Point mutations in an antibody Fv designed against a Saccharopolyspora zinc finger protein

The target was a zinc finger protein from Saccharopolyspora, modelled with this sequence: MAFWIVGVGEKVRHATDIRPGAAPAGDWIPTLCEVWIRVPFSTVIGQEPKSKDVTERCPNCTEAVSQRKYRDINWDF

The starting Fv had these heavy (H:) and light (L:) chains, each numbered sequentially: VH: QVQLVQSGAEVKKPGASVKVSCKASGYTFYDYSINWVRQAPGQGLEWMGEIYPWDNIIYYDEKFQGRVTMTRDTSISTAYMELSRLRSDDTAVYYCARNGEIRDELFAYWGQGTTVTVSS VL: DIQMTQSPSFLSASVGDRVTITCRASQSIYSALAWYQQKPEKAPKRLIYKASNLSSGVPSRFSGSGSGTEFTLTISSLQPEDFATYYCQQVPGKSDTFGQGTKLEIK

The predicted pose of the binder on its target:
């Protein structure tokens, strides 16, 4: 299972096979294309996650998800 | 071109606070984090923390948690680092730095440094 | 947490020599490593990013290699202006953000 997330300060979604919540907010995690991103803090309850506005996916992560034949989903914190 | 211009040298007594500024130009300030790094005389580089101007998200190194405050004023593209309860071993040059186009390309641009001297 | 070990701490060499400096990480950092040159009383200058990419304006005698846990910076033919201190760096906030440094001195 691949999760398409927007790391802190990122302009595109990267895919990770690390489950949401497995790493603390602010920690660095590797993505499937080996770019490191920070895990974002959860959005305040009652507000829309700002990550929903980021729809573009990293091309290298797209290739990695396809090559591994992962099921995938967008995940917004 | 990308520039980070820091405030001038400071001389402080133990127990005081210091606030260093870092004015950015040549890029969209919101789009890149500002990192703070210090270097004591004759010593290596020590990361202090990172601020992301868009969301005001801040990460402090644990060694400085509780003594360091990082802020920014987006209207003037300026980041600030304040260190309180100064000790003589806080004597160092303090740098601000910006990441490359992708954050894990690490610190592509550096300010000129701000010397902070803490003496009795 | 990921520890970084840089070696050697000091290196004495002559103009024209080939020089290598090593950084080791306690766990894989993939290719997320940069190399910096720092001259006295100056800010660090990034030489290499993502283990092997040369930063703009950096002479081609500098090269970086490695991935995973072991990384090297190589200067293929040392020039007088290359006498400086060199640091490696990983993503900030893991146990050791910067290597301890390598001071490169004229023999």
């Amino acid at each position: 299972m691949a999760f398409w997330i927007v790391g802190v300060g990122e302009k595109v979604r990267h895919a990770t096979d690390i489950r949401p919540g497995a790493a603390p907010a602010g920690d660095w995690i590797p993505t499937l294309c080996e770019v490191w991103i920070r895990v974002p803090f959860s959005t305040v309850i009652g507000q829309e996650p700002k990550s929903k506005d980021v729809t573009e996916r990293c091309p290298n992560c797209t290739e990695a998800v396809s090559q591994r034949k992962y099921r995938d989903i967008n995940w917004d914190f | 071109q990308v520039q980070l211009v820091q405030s001038g040298a400071e001389v402080k007594k133990p127990g005081a606070s210091v606030k260093v500024s870092c004015k950015a130009s040549g890029y969209t300030f919101y789009d890149y984090s500002i990192n703070w790094v210090r270097q004591a005389p004759g010593q290596g580089l020590e990361w202090m923390g990172e601020i992301y101007p868009w969301d005001n998200i801040i990460y402090y190194d644990e060694k400085f948690q509780g003594r360091v405050t990082m802020t920014r004023d987006t209207s003037i593209s300026t980041a600030y680092m304040e260190l309180s309860r100064l000790r003589s071993d806080d004597t160092a040059v303090y740098y601000c730095a910006r990441n490359g186009e992708i954050r894990d390309e690490l610190f592509a641009y550096w300010g000129q440094g701000t010397t902070v001297t803490v003496s009795s | 947490d990921i520890q970084m070990t840089q070696s050697p701490s000091f290196l004495s060499a002559s103009v024209g020599d080939r020089v290598t400096i090593t950084c080791r990480a306690s766990q894989s950092i993939y290719s997320a490593l940069a190399w910096y040159q720092q001259k006295p009383e100056k800010a660090p200058k990034r030489l290499i990013y993502k283990a092997s990419n040369l930063s703009s304006g950096v002479p081609s005698r500098f090269s970086g290699s490695g991935s995973g846990t072991e990384f090297t910076l190589t200067i293929s033919s040392l020039q007088p202006e290359d006498f400086a201190t060199y640091y490696c760096q990983q993503v900030p906030g893991k146990s050791d953000t910067f290597g301890q440094g390598t001071k490169l001195e004229i023999k």

All binding outcomes were computed from predicted structures, and nothing was measured.

The L:K50Q variant's predicted affinity for the target decreased. The lysine, in CDR-L2, had only grazed target E34 and V35, and with glutamine the complex could not be modelled reliably. Its positive charge may have attracted E34 from a distance. The starting design remained the parent sequence, the best so far and the basis for the next variant.

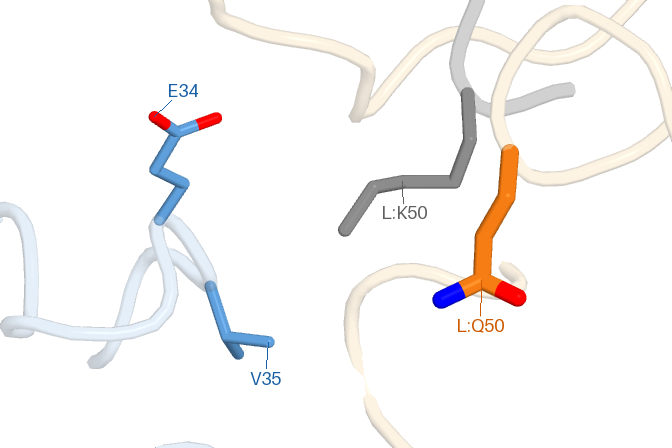
L:K50Q is shown with target E34 and V35, with the old side chain in gray, the new one in orange and target residues in blue. The close-ups each come from a single predicted structure, whose polar contacts are dashed; the text follows the consensus of the predictions, so the two can differ.

H:W54E, in CDR-H2, was expected to improve binding greatly. The tryptophan had made no consistent contact, whereas glutamate formed a salt bridge with target K11, and elsewhere H:D104 gained packing against target W36. An acid probably suited the surroundings of this loop lysine better than a bulky, unengaged ring. The variant became the parent sequence.

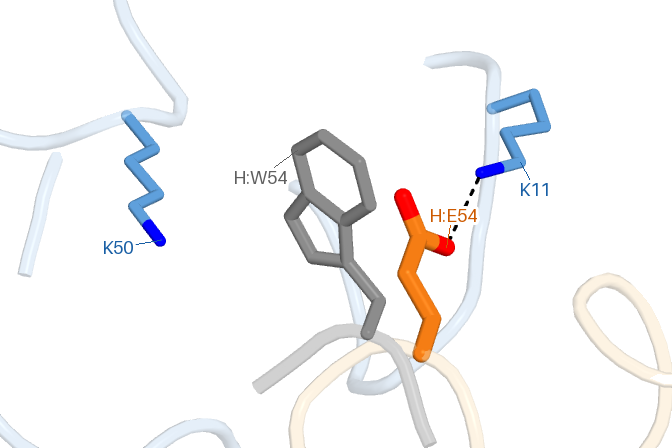
H:W54E is shown with target K11 and K50.

In the H:Y52R variant, the binder's modelled hold on the target was much weaker. This CDR-H2 tyrosine had rested against target V8, G9 and R38 and hydrogen-bonded to R38. Arginine gave no dependable binding arrangement, plausibly because it removed the ring and placed a positive charge beside another.

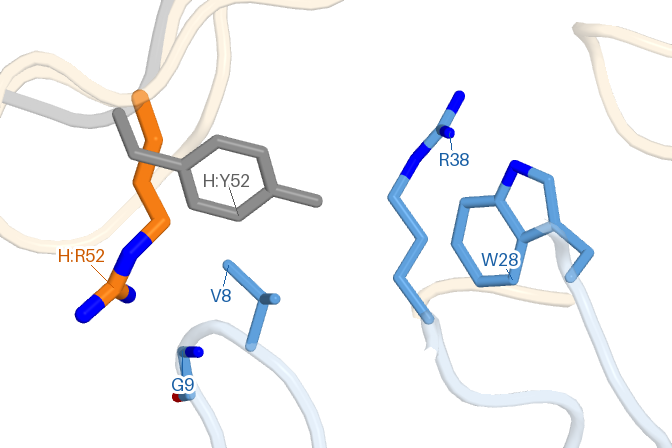
H:Y52R is shown with target V8, G9, W28 and R38.

L:P92G, in the binder's CDR-L3, was expected to lower affinity for the target. Proline had lain against target W28 and hydrogen-bonded to it through the backbone, while glycine kept no stable contact. Losing the ring probably both removed a packing surface and loosened the loop.

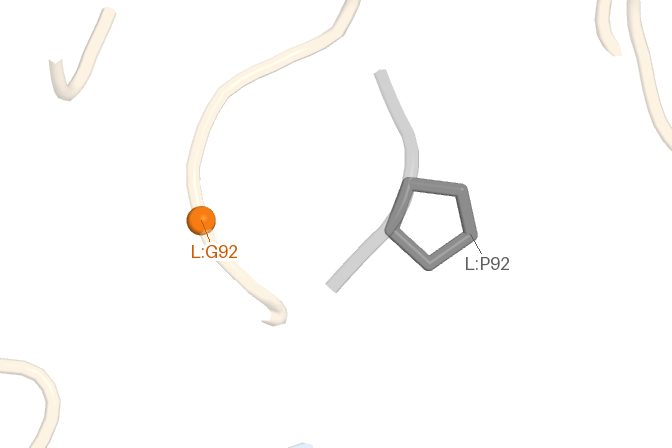
L:P92G is shown with the parent binder superimposed on the variant's pose, with no target residue near enough to draw.

H:R103S, in CDR-H3, left the binder about as sticky toward the target in the prediction. Arginine had touched target G9 and W28, hydrogen-bonded to the G9 backbone and formed a salt bridge with E10. Serine still touched W28 and made a hydrogen bond to E10, and L:K94 gained contact with W28. These interactions may have compensated, and the parent sequence kept its arginine.

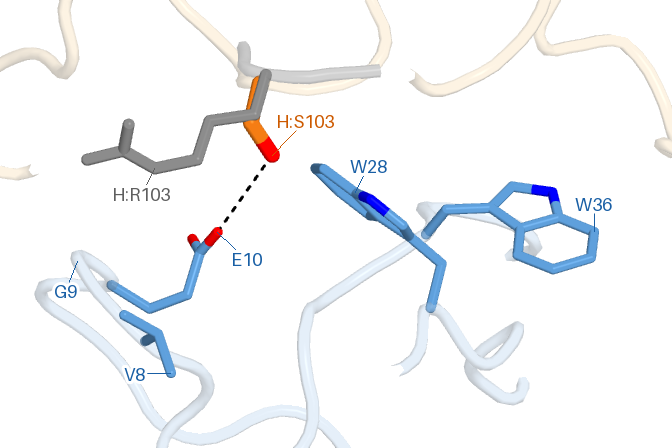
H:R103S is shown with target V8, G9, E10, W28 and W36.

Variant L:P92V showed a large loss in computed affinity. The proline's contacts with target W28 gave way to a complex of uncertain geometry. Nonpolar character alone was apparently insufficient, perhaps because branched valine could not reproduce the shape and backbone constraint of the ring.

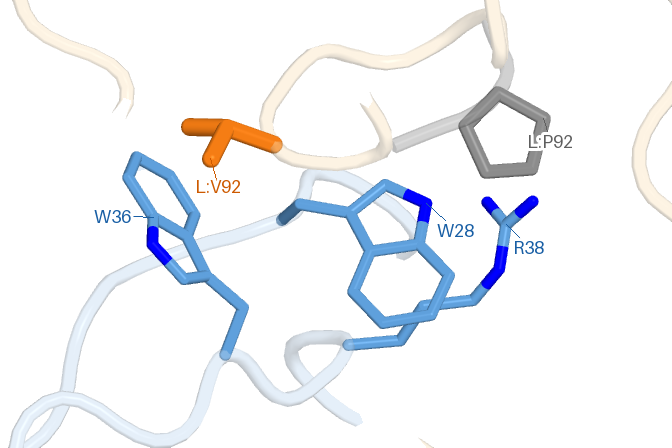
L:P92V is superimposed on the parent pose, with target W28, W36 and R38.

The L:P92Y variant's predicted affinity decreased sharply. No reliable placement emerged, and a large aromatic group may not have fitted where proline met target W28. Together with glycine and valine, this suggested that the site favored proline's compact, rigid ring.

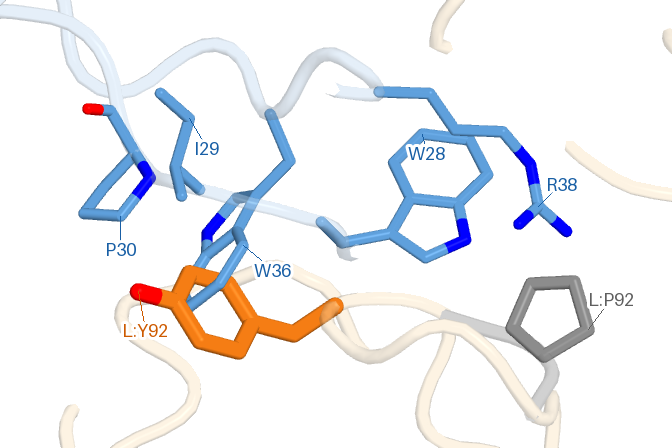
L:P92Y is superimposed on the parent pose, with target W28, I29, P30, W36 and R38.

L:V91A, in CDR-L3, was expected to improve binding. Valine had packed against target W28 and W36, whereas alanine only brushed W28, and the neighboring L:P92 now reached W36. The smaller side chain may have let the loop settle against the two tryptophans. The contacts explained the gain only in part, since H:R103 lost its interactions with target G9 and E10 and approached the like-charged R38. The mutation joined H:W54E in the parent sequence.

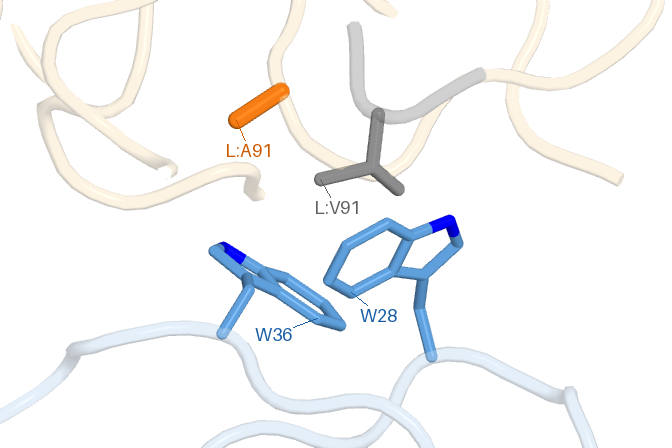
L:V91A is shown with target W28 and W36.

In the H:Y52W variant, the binder's predicted hold was far weaker. Tyrosine had fitted against target V8, G9 and R38, but tryptophan left the binding mode unresolved. As with arginine, the likely cause was the loss of a suitably sized ring together with its hydrogen bond to R38.

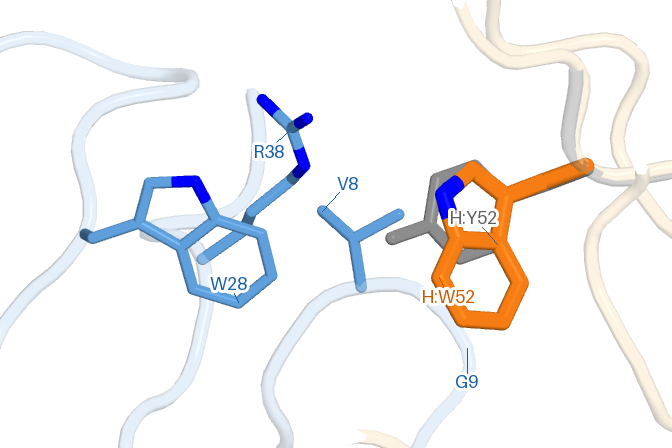
H:Y52W is superimposed on the parent pose, with target V8, G9, W28 and R38.

L:D96Y, in CDR-L3, was expected to lower affinity substantially. The aspartate had no persistent target contact and the variant could not be positioned with confidence, so contacts did not explain the result. An indirect role in loop shape or local charge was possible.

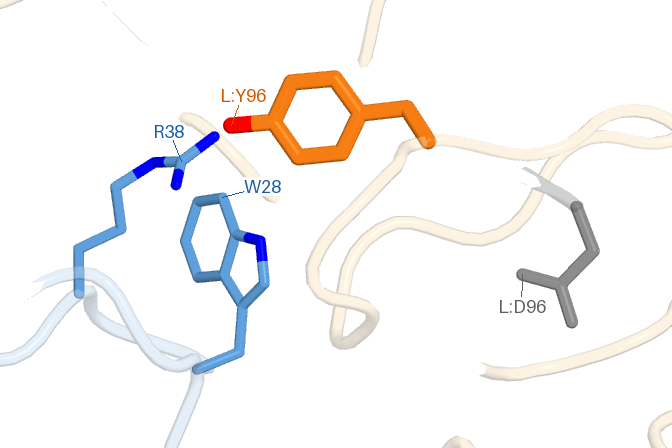
L:D96Y is superimposed on the parent pose, with target W28 and R38.

H:D31E, in CDR-H1, rendered the modelled binder neither appreciably more nor less sticky. Aspartate had formed a salt bridge with target K11, whereas the longer glutamate found no regular partner, and H:Y52 lost its hydrogen bond to target R38. Neither interaction therefore seemed indispensable. The mutation was not carried forward.

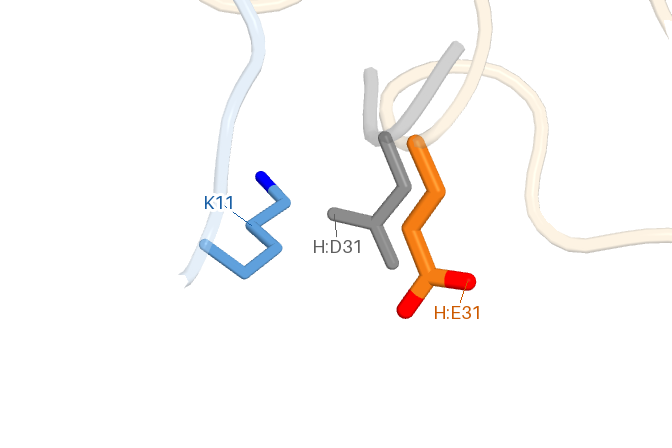
H:D31E is shown with target K11.

Variant L:K94M, assessed against the target, gave a large loss in predicted affinity. This CDR-L3 lysine had formed a salt bridge with target D27, and no trustworthy complex was obtained with methionine. Because methionine has a similar length but is neutral, the charge was probably what mattered.

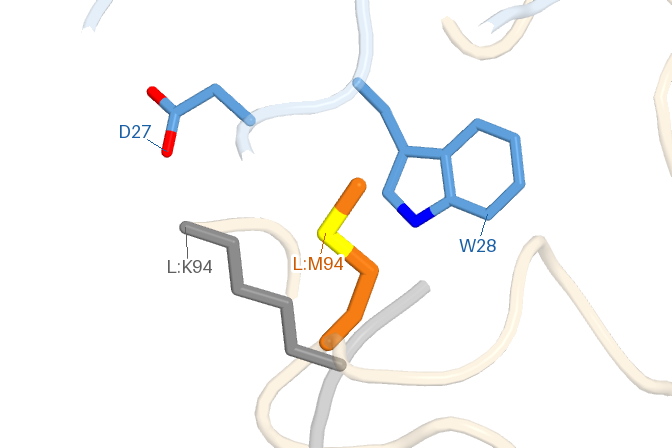
L:K94M is shown with target D27 and W28.

The H:E50Q variant's computed affinity fell steeply. The CDR-H2 glutamate had made a salt bridge with target R38, and glutamine left the binder's placement uncertain. The amide preserved nearly the same shape, which pointed to a need for negative charge opposite R38.

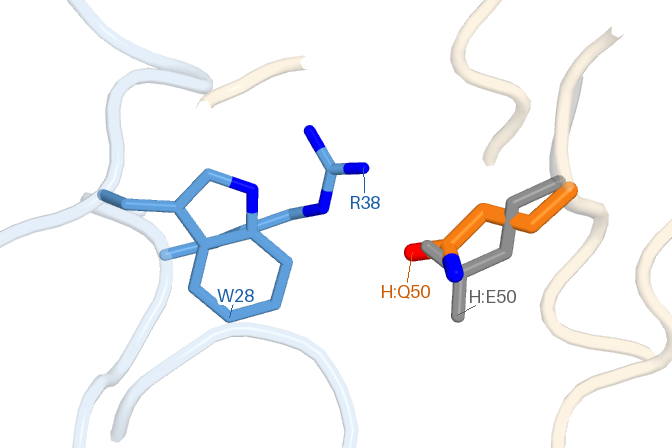
H:E50Q is superimposed on the parent pose, with target W28 and R38.

L:I29D, in CDR-L1, was expected to weaken binding severely. Isoleucine had hydrogen-bonded to target W36 through its backbone, and the variant had no well-defined binding mode. Aspartate offers the same backbone groups, so the effect may have been indirect, with a hydrophobic side chain needed to hold the loop in position.

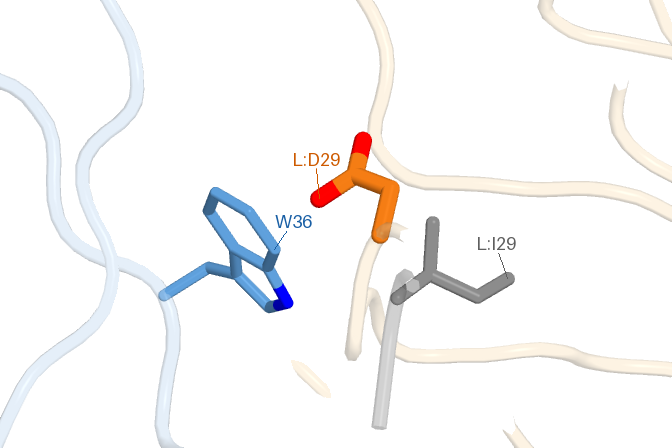
L:I29D is superimposed on the parent pose, with target W36.

In the L:Y30S variant, the binder's modelled hold was much weaker. The CDR-L1 tyrosine had covered target P30, E34 and W36, while serine touched and hydrogen-bonded to W36 alone. Elsewhere, L:A32 gained packing against W36 as H:D104 lost it, and the L:A91 backbone gained a hydrogen bond to target W28. The new contacts apparently could not replace the broad aromatic surface.

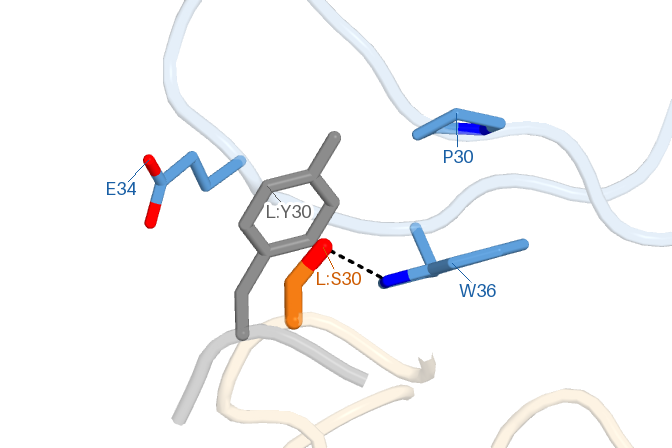
L:Y30S is shown with target P30, E34 and W36.

H:D104N, in CDR-H3, was expected to leave affinity essentially intact. Both residues lay against target V35 and W36 and hydrogen-bonded to the W36 backbone, suggesting that shape and hydrogen bonding counted for more than charge here. The parent sequence retained aspartate.

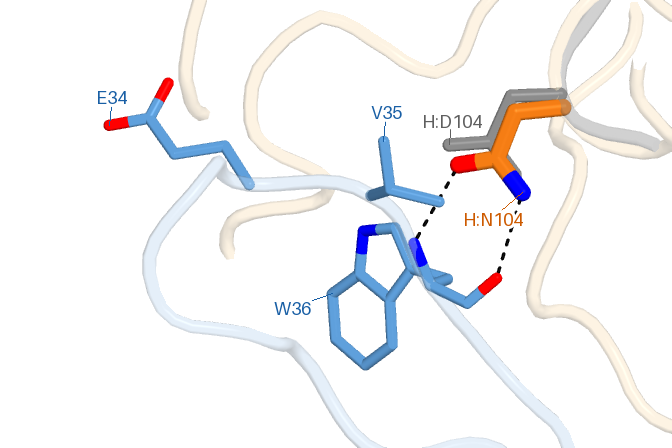
H:D104N is shown with target E34, V35 and W36.

H:Y59I, in CDR-H2, was predicted to make the binder stickier toward the target. Isoleucine kept the tyrosine's contacts with target G26, R38 and F41, and H:I57 gained contact with F41. H:R103 recovered its packing and hydrogen bond with target G9 and no longer sat close to R38, although L:Y30 lost contact with target W36. A smaller hydrophobic side chain may have allowed the heavy chain to seat more closely. This variant became the parent sequence.

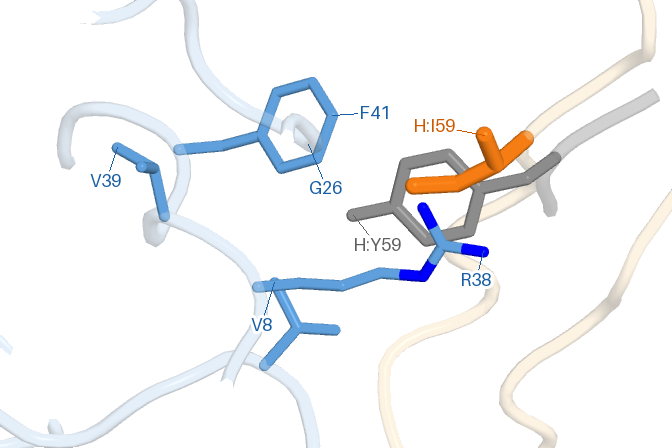
H:Y59I is shown with target V8, G26, R38, V39 and F41.

Variant H:E54D showed essentially no change in computed affinity. The shorter aspartate lost the salt bridge to target K11 and formed no lasting contact in its place. The earlier gain at this position may thus have come from nearby negative charge or from removing tryptophan, more than from one particular salt bridge. Glutamate was retained.

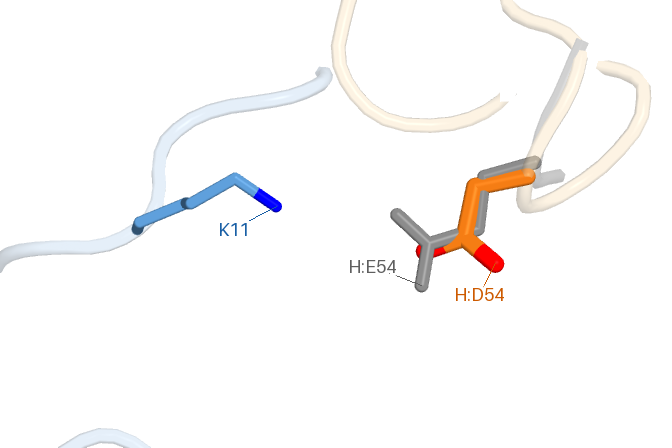
H:E54D is shown with target K11.

The best design overall combined H:W54E, H:Y59I and L:V91A. Its interface was modelled with confidence, and it was predicted to bind far better than the starting design.

Its sequence was: VH: QVQLVQSGAEVKKPGASVKVSCKASGYTFYDYSINWVRQAPGQGLEWMGEIYPEDNIIIYDEKFQGRVTMTRDTSISTAYMELSRLRSDDTAVYYCARNGEIRDELFAYWGQGTTVTVSS VL: DIQMTQSPSFLSASVGDRVTITCRASQSIYSALAWYQQKPEKAPKRLIYKASNLSSGVPSRFSGSGSGTEFTLTISSLQPEDFATYYCQQAPGKSDTFGQGTKLEIK

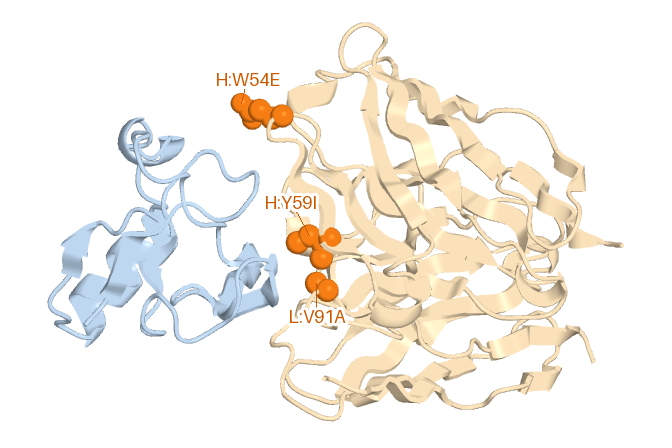
The final complex is shown with the target in pale blue, the binder in pale orange and the side chains introduced by H:W54E, H:Y59I and L:V91A as orange spheres.

Taken together, the predictions favored a binder that complemented the charges on the target's strands, with an acid at H:50 facing R38 and a lysine at L:94 facing D27. Neutral replacements of similar size were very costly at both sites, and lysine was also preferred to glutamine at L:50, near target E34. The target loop from V8 to K11 was more forgiving at its charged end, where either acid served at H:31 and H:54, and serine could stand in for H:R103.

Around target W28 and W36, the predictions favored a small side chain at L:91, proline at L:92 and a short hydrogen-bonding residue, aspartate or asparagine, at H:104. Tyrosine was preferred at L:30, over target P30 and E34, and at H:52, against target V8, G9 and R38, while isoleucine at H:59 suited the patch around target G26 and F41. The changes to avoid were neutralizing the partners of target D27 and R38, replacing the proline or either of those tyrosines, and placing tryptophan at H:54. Aspartate at L:29 and tyrosine at L:96 were also strongly disfavored, suggesting that side chains with no direct hold on the target could still be needed to support the loops.